# Swapping residues on a minibinder for thioredoxin-dependent peroxiredoxin

The target is thioredoxin-dependent peroxiredoxin.

Target sequence: MSLQVGQPAPDFTRRSDDGRTVSLQERRGQWTVLYFYPRASSAGCSIEAQRFEAALPEFERHGAQVIGVSTDTEARQARFRDTCSLTFPLIPDSDRSLAQAYGVIGGLSGLLGMTSRATFLIDPHGTVTWIHRSANPMTHVTGALKELEAAPRTGAATS

Starting binder: SHRRALRTFRRQMRILLRAYREGRPLTAEELAEAEAALAYLNREKRAFRRHPDRYSDRERRFFALAAAYFYEGLDIEDAREAFAREFRGQ

Structure prediction before any mutation:
Amino acid sequence: MSLQVGQPAPDFTRRSDDGRTVSLQERRGQWTVLYFYPRASSAGCSIEAQRFEAALPEFERHGAQVIGVSTDTEARQARFRDTCSLTFPLIPDSDRSLAQAYGVIGGLSGLLGMTSRATFLIDPHGTVTWIHRSANPMTHVTGALKELEAAPRTGAATS
Amino acid sequence: SHRRALRTFRRQMRILLRAYREGRPLTAEELAEAEAALAYLNREKRAFRRHPDRYSDRERRFFALAAAYFYEGLDIEDAREAFAREFRGQ
């Protein structure tokens, strides 16, 4: 059964490219924008990542943290971070297990070992509240922000 | 519209490649330009998909290359080489 809005987000604990531990379970009480991109340092992925970076103050205003995921190695993710001056965590999902849990490995990109482009909004209770599946790198940041702005103002900052 | 789409793609490829080789992010102005260019190229791609019979084989190869570059994760250097091979003199 594929992941749907209203279901618990598949849990994970991973290391980012820069050594941070990223645990979805430890992010209870906060919003998470978990986005998957096909390949670090490609044109669309670089533009998208830099748009997420530029929007971080707005995400933070809504109590949300951005986390990026691709099947690239730790070294390629670190270079991507450096080239684009990214500050949010990048998860090297080299074994594709996280992408598979979120259902973003498939079609032509899956044959090449890459994810499709997709963004998941996860609420402070760990529930998926929005899913955006689009090859277009221009719609993920604005879509996620729009959903956060429309979300009920909760006591998310407290728990 | 084909010539404009080609110029738009070429310009964005040069801007991105320059920033990549310099090891720096896009400036705010470069990022805003890239966003506008992608919106335009996406509209051109949609027009192509609605009426593919109205496009030459060369135009079809352009949209395939542009999609690979922007949407499918084609490496920047590979995209430059493929573009030069297919569209030299454009």
């Amino acid at each position: 059964m594929s992941l749907q809005v209203g279901q618990p987000a598949p849990d994970f604990t991973r290391r980012s490219d820069d050594g941070r531990t990223v645990s979805l379970q430890e992010r209870r009480g906060q919003w998470t924008v978990l986005y998957f991109y096909p390949r670090a340092s490609s044109a669309g992925c670089s533009i998208e990542a830099q748009r997420f970076e530029a929007a971080l103050p707005e995400f933070e205003r809504h109590g949300a943290q951005v986390i990026g995921v691709s099947t690239d190695t730790e070294a390629r993710q670190a270079r991507f971070r450096d080239t684009c001056s990214l500050t949010f965590p990048l998860i090297p999902d080299s074994d594709r297990s996280l992408a598979q849990a979120y259902g973003v490995i498939g079609g032509l990109s899956g044959l090449l070992g890459m994810t499709s482009r997709a963004t998941f909004l996860i609420d402070p209770h760990g529930t998926v509240t929005w899913i955006h599946r689009s090859a277009n790198p221009m719609t993920h940041v604005t879509g996620a922000l729009k959903e956060l702005e429309a979300a009920p103002r909760t006591g998310a900052a407290t728990s | 519209s084909h010539r404009r789409a080609l110029r738009t793609f070429r310009r964005q490829m040069r801007i991105l490649l320059r920033a990549y080789r310099e090891g720096r992010p896009l400036t705010a102005e470069e990022l805003a330009e890239a966003e506008a260019a992608l919106a335009y190229l996406n509209r051109e791609k949609r027009a192509f998909r609605r009426h593919p019979d109205r496009y030459s084989d060369r135009e079809r190869r352009f949209f395939a290359l542009a999609a690979a570059y922007f949407y499918e994760g084609l490496d920047i250097e590979d995209a430059r080489e493929a573009f030069a091979r297919e569209f030299r003199g454009q």

All structures and binding changes here are computed predictions, not laboratory observations.

## N to W at position 42 and Y to F at position 71

Does this design gain or lose predicted affinity? It gains a lot, and becomes the parent. Binder N42 only grazes the target's N136, whereas W42 rests against both A135 and N136. F71 keeps the tyrosine's contacts with target A135 and P137 but gives up N136. Broad, nonpolar rings plausibly suit this loop, though the swaps share the credit.

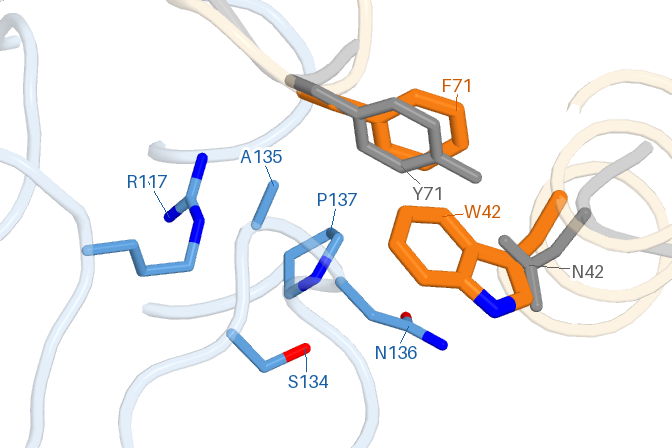
N to W at position 42 and Y to F at position 71 near target A135, N136 and P137, with old side chains gray, new ones orange and target residues blue. These views use one predicted model apiece and draw its polar contacts as dashes; only those that persist from model to model count as bonds in the text.

## E to S at position 35

What happens to modelled binding with serine here? It improves, and the swap is carried forward. On the binder's second helix, E35 forms a salt bridge with target R51. S35 hydrogen-bonds to that arginine instead and also contacts target M138. A short polar group may fit better between these charged and greasy neighbors.

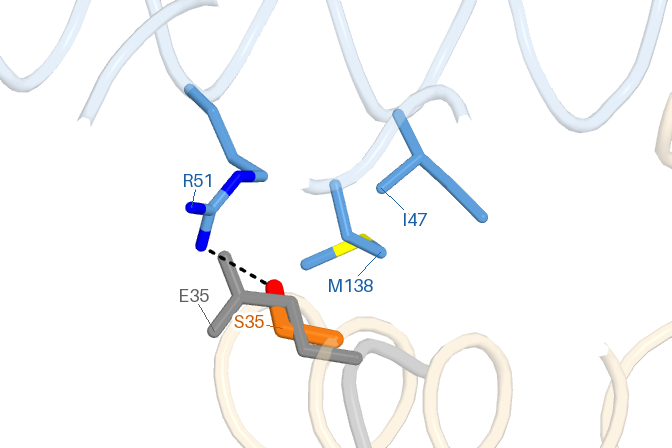
E to S at position 35, with target I47, R51 and M138.

## Y to H at position 20

If we make this swap, do we lose affinity? No, predicted affinity holds about level, and the parent stays. Y20, on the binder's first helix, leans on target T83, while the smaller histidine hardly reaches it. That contact seems to matter little.

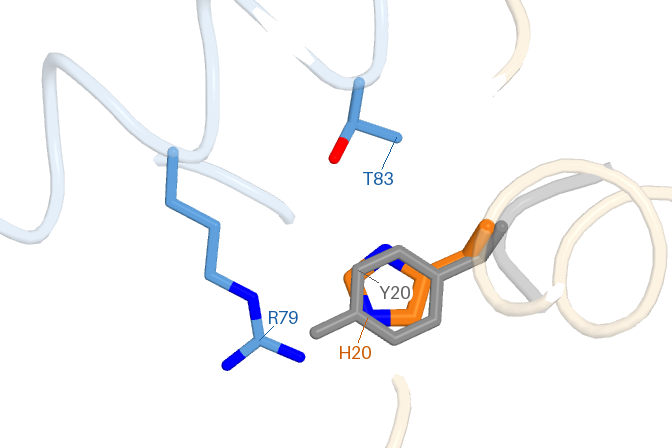
Y to H at position 20, with target R79 and T83.

## L to A at position 31 and F to E at position 71

Does this pair bind more tightly or more loosely than the parent? Far more loosely, the model predicts, and it finds no reliable placement for the binder. In the parent, L31 nestles against target I47, Q50 and R51, and F71 against P137. Shrinking one and charging the other probably strips away nonpolar contact, but either could be responsible.

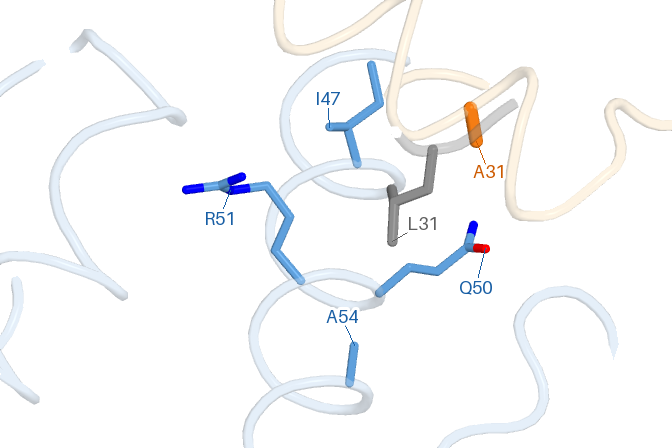
L to A at position 31, laid onto the parent's pose, with target I47, Q50, R51 and A54.

## E to Y at position 72

Is this a worse binder than the parent? Yes, it is predicted to bind worse. Binder loop residue E72 just brushes target M114. Y72 reaches target A135, as does binder F71, but two polar links disappear: binder F70's backbone hydrogen bond with target G44, and binder D75's salt bridge with target R76. The added packing apparently fails to compensate.

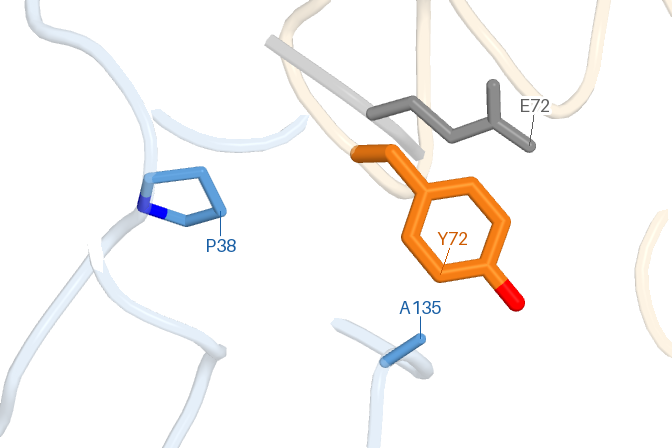
E to Y at position 72, with target P38 and A135.

## E to S at position 72

Does serine retain, exceed or fall short of the parent's predicted binding? It falls short. S72 skims target M114 much as glutamate does, and binder F71 gains target A135, yet the F70 backbone bond to target G44 goes again. Since large and small replacements both fare worse, glutamate may help shape the binder's loop.

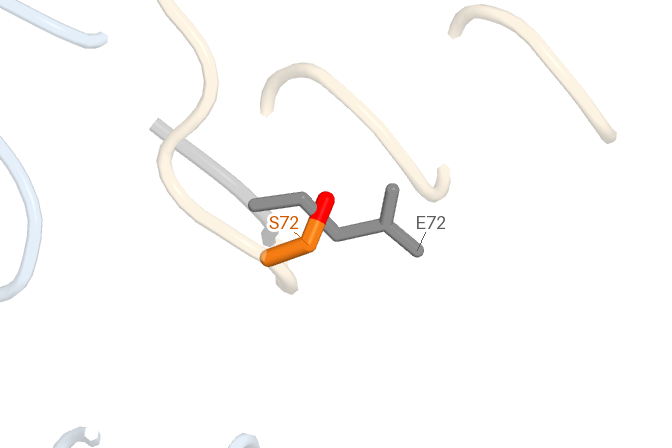
E to S at position 72, with no target residue close enough to draw.

## Y to H at position 20 and Y to A at position 69

Does this combination gain or lose affinity? It gains predicted affinity, and both swaps enter the parent. H20 only lightly touches target S41 and T83. On the binder's third helix, A69 gives up the tyrosine's packing against target A43, keeps the backbone hydrogen bond to it, and takes over F70's bond to target G44. The histidine was neutral alone, so alanine likely drives the gain, perhaps by letting the backbones settle together.

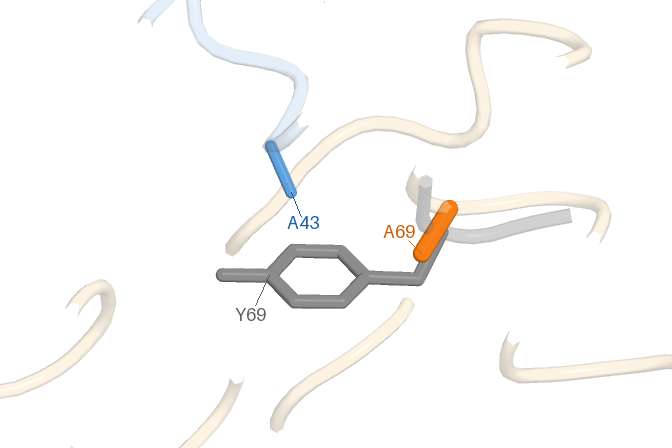
Y to A at position 69, with target A43.

## L to K at position 74

What does lysine in this binder loop do to binding? Predicted binding improves, and the design becomes the parent. Like leucine, K74 grazes target S42 and A43, and it also brushes R39. Binder G73 gains a backbone hydrogen bond to R39, while the links from binder A69 to target G44 and binder D75 to target R76 vanish. The benefit may come from repositioning the loop, since lysine itself makes so little contact.

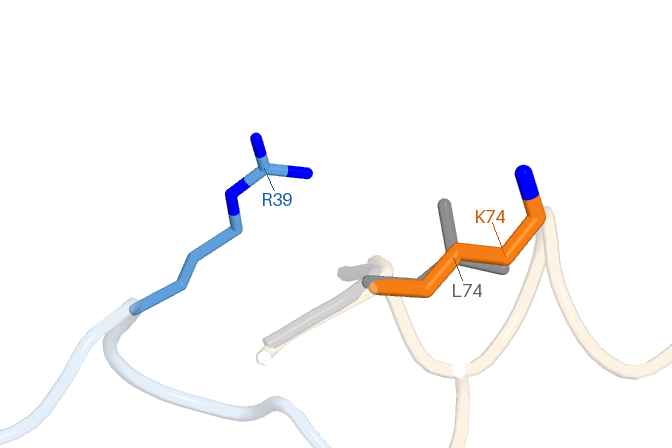
L to K at position 74, with target R39.

## A to S at position 39

Does adding a hydroxyl here cost affinity? No, computed affinity is about the same, and the parent is kept. Both side chains sit on the binder's second helix at the fringe of target M138, and serine finds no new partner.

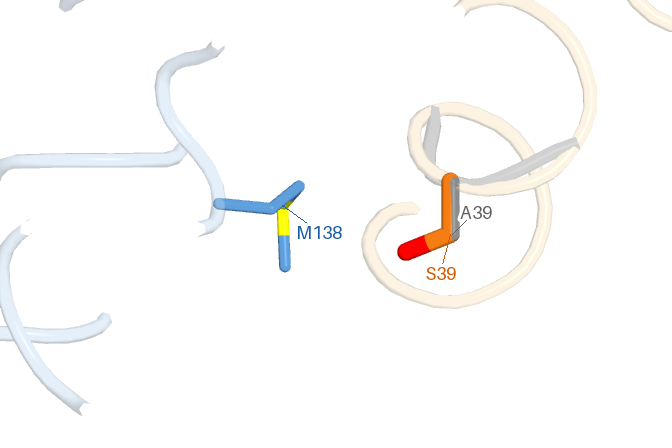
A to S at position 39, with target M138.

## W to T at position 42

Is modelled binding tighter or looser with threonine? Looser, so tryptophan stays. W42 covers target A135 and N136, but T42 reaches only N136. Binder F71 picks up N136 too, while binder L31 loses target I47. Threonine is probably too small to cover the same surface.

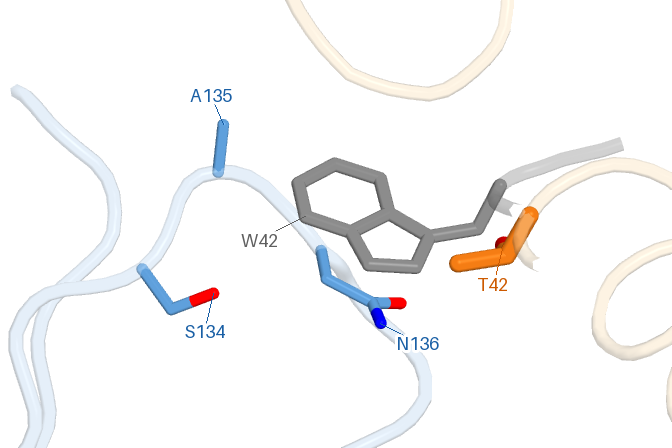
W to T at position 42, with target S134, A135 and N136.

## P to L at position 25 and A to W at position 34

Does this pair make a worse binder? Yes, far worse in the prediction, with no trustworthy bound arrangement. The parent's loop residue P25 lies against target C84 and S85, and its helical A34 against target I47. Losing proline's rigidity or crowding I47 could each do harm, and this design cannot separate them.

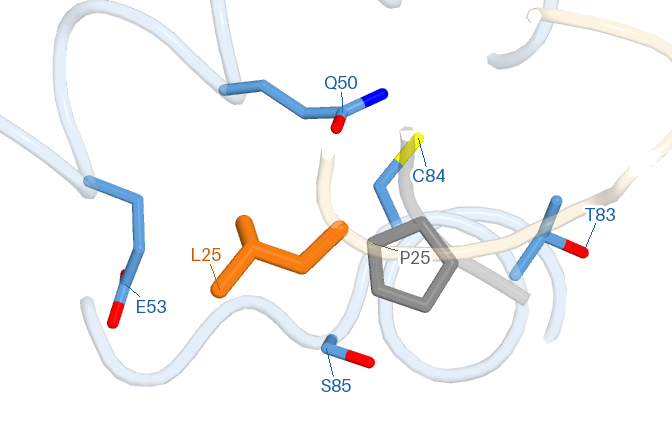
P to L at position 25, with target Q50, T83, C84 and S85.

## P to L at position 25

Does leucine alone match, beat or trail the parent? It trails by a wide predicted margin. L25 keeps target C84 and S85 and adds Q50, and binder A69 regains its bond to target G44, but binder L31 loses target I47. Proline may hold the loop in a shape that seats the next helix. This swap could explain the previous result by itself, leaving tryptophan's effect at position 34 unknown.

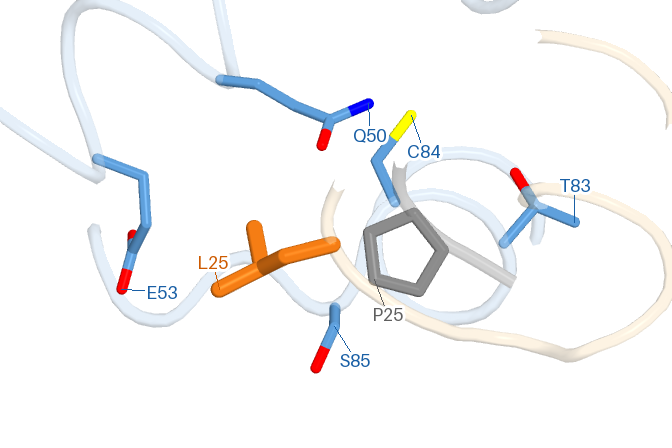
P to L at position 25 as a single swap, with target Q50, T83, C84 and S85.

## L to E at position 26 and F to L at position 71

Do these swaps raise or lower predicted affinity? They lower it sharply, and the model cannot place the binder with confidence. In the parent, L26 rests on target Q50 and hydrogen-bonds to it through the backbone, while F71 covers target A135 and P137. Introducing a charge or removing the ring might disturb this packing, but neither is tested alone.

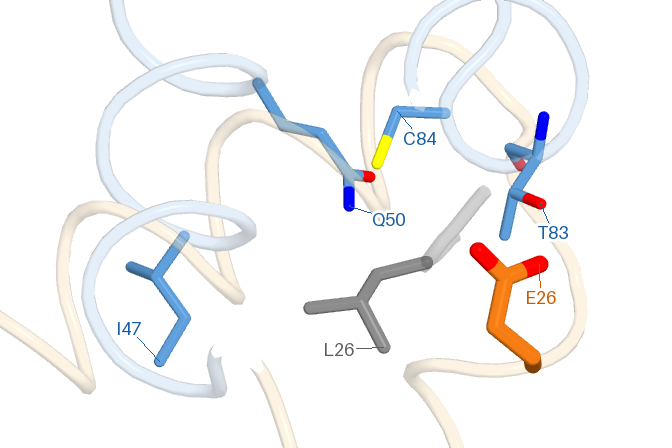
L to E at position 26, laid onto the parent's pose, with target I47, Q50, T83 and C84.

## W to H at position 42 and E to Y at position 72

What happens to binding with these two? It is predicted to get much weaker. H42 keeps target N136 but loses A135, which Y72 now contacts in place of glutamate's light touch on P38 and M114. Binder F71 adds target N136 and binder A69 bonds to target G44, without rescuing the design. Earlier designs disfavored both tyrosine at 72 and a smaller residue at 42, so both may contribute.

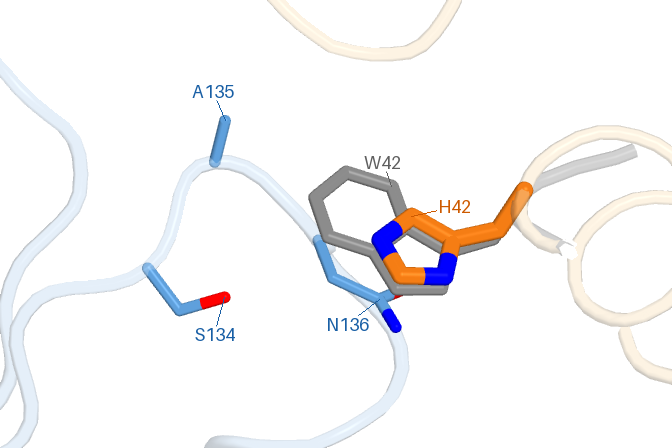
W to H at position 42, with target S134, A135 and N136.

## L to M at position 38 and A to L at position 69

Do we lose affinity with this pair? Yes, predicted affinity falls steeply. M38 keeps leucine's contacts with target I47 and M138 and adds P137. L69 presses on target A43, which alanine only skims. Binder D75 recovers its salt bridge with target R76, but binder F71 loses target A135. Bulk at 69 may be unwelcome, as with tyrosine, though the contacts do not clearly explain the drop or clear methionine of blame.

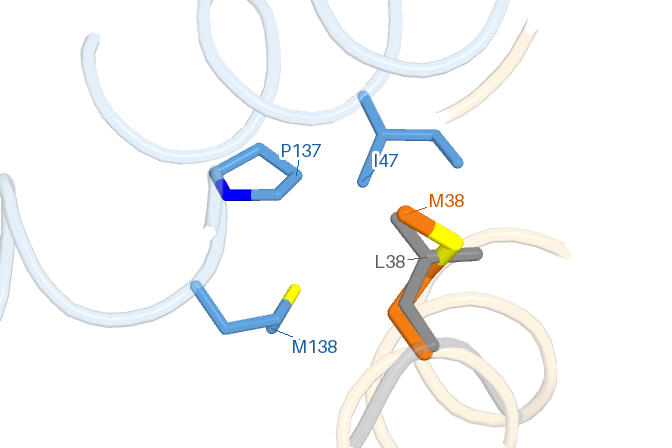
L to M at position 38, with target I47, P137 and M138.

## The best design and what this target wants

The best design is the one that introduced K74, and it also carries H20, S35, W42, A69 and F71. It is predicted to bind far better than the start, with a confidently modelled interface.

Best binder: SHRRALRTFRRQMRILLRAHREGRPLTAEELAEASAALAYLWREKRAFRRHPDRYSDRERRFFALAAAAFFEGKDIEDAREAFAREFRGQ

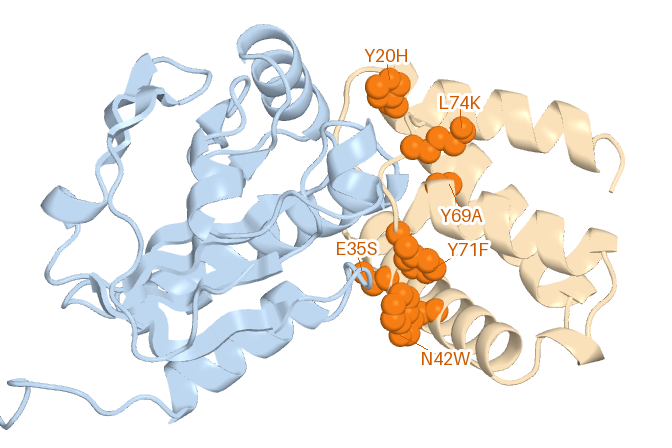
The final complex, with the target pale blue, the binder pale orange and side chains that differ from the start as orange spheres.

The predictions favor nonpolar packing around target A43 and I47, supplied by binder L16, L31, A34, L38, F70 and I76, though most of these go untested. They favor aromatic W42 and F71 over the target's A135 to P137 loop, and small, polar S35 beside target R51 and M138.

In the binder's loops, the model prefers P25 against target C84 and S85, along with E72 and K74. Binder L26 and G73 supply backbone hydrogen bonds to target Q50 and R39. Position 69 seems best kept small, while positions 20 and 39 tolerate the modest swaps tried.

The predictions argue against replacing P25 or E72 and against shrinking W42. Paired swaps also suggest caution about trimming L31 or F71, or putting a charge at 26 or 71. Extra contact alone is a poor guide, since several designs touch more of the target at the swapped position yet are predicted to bind worse.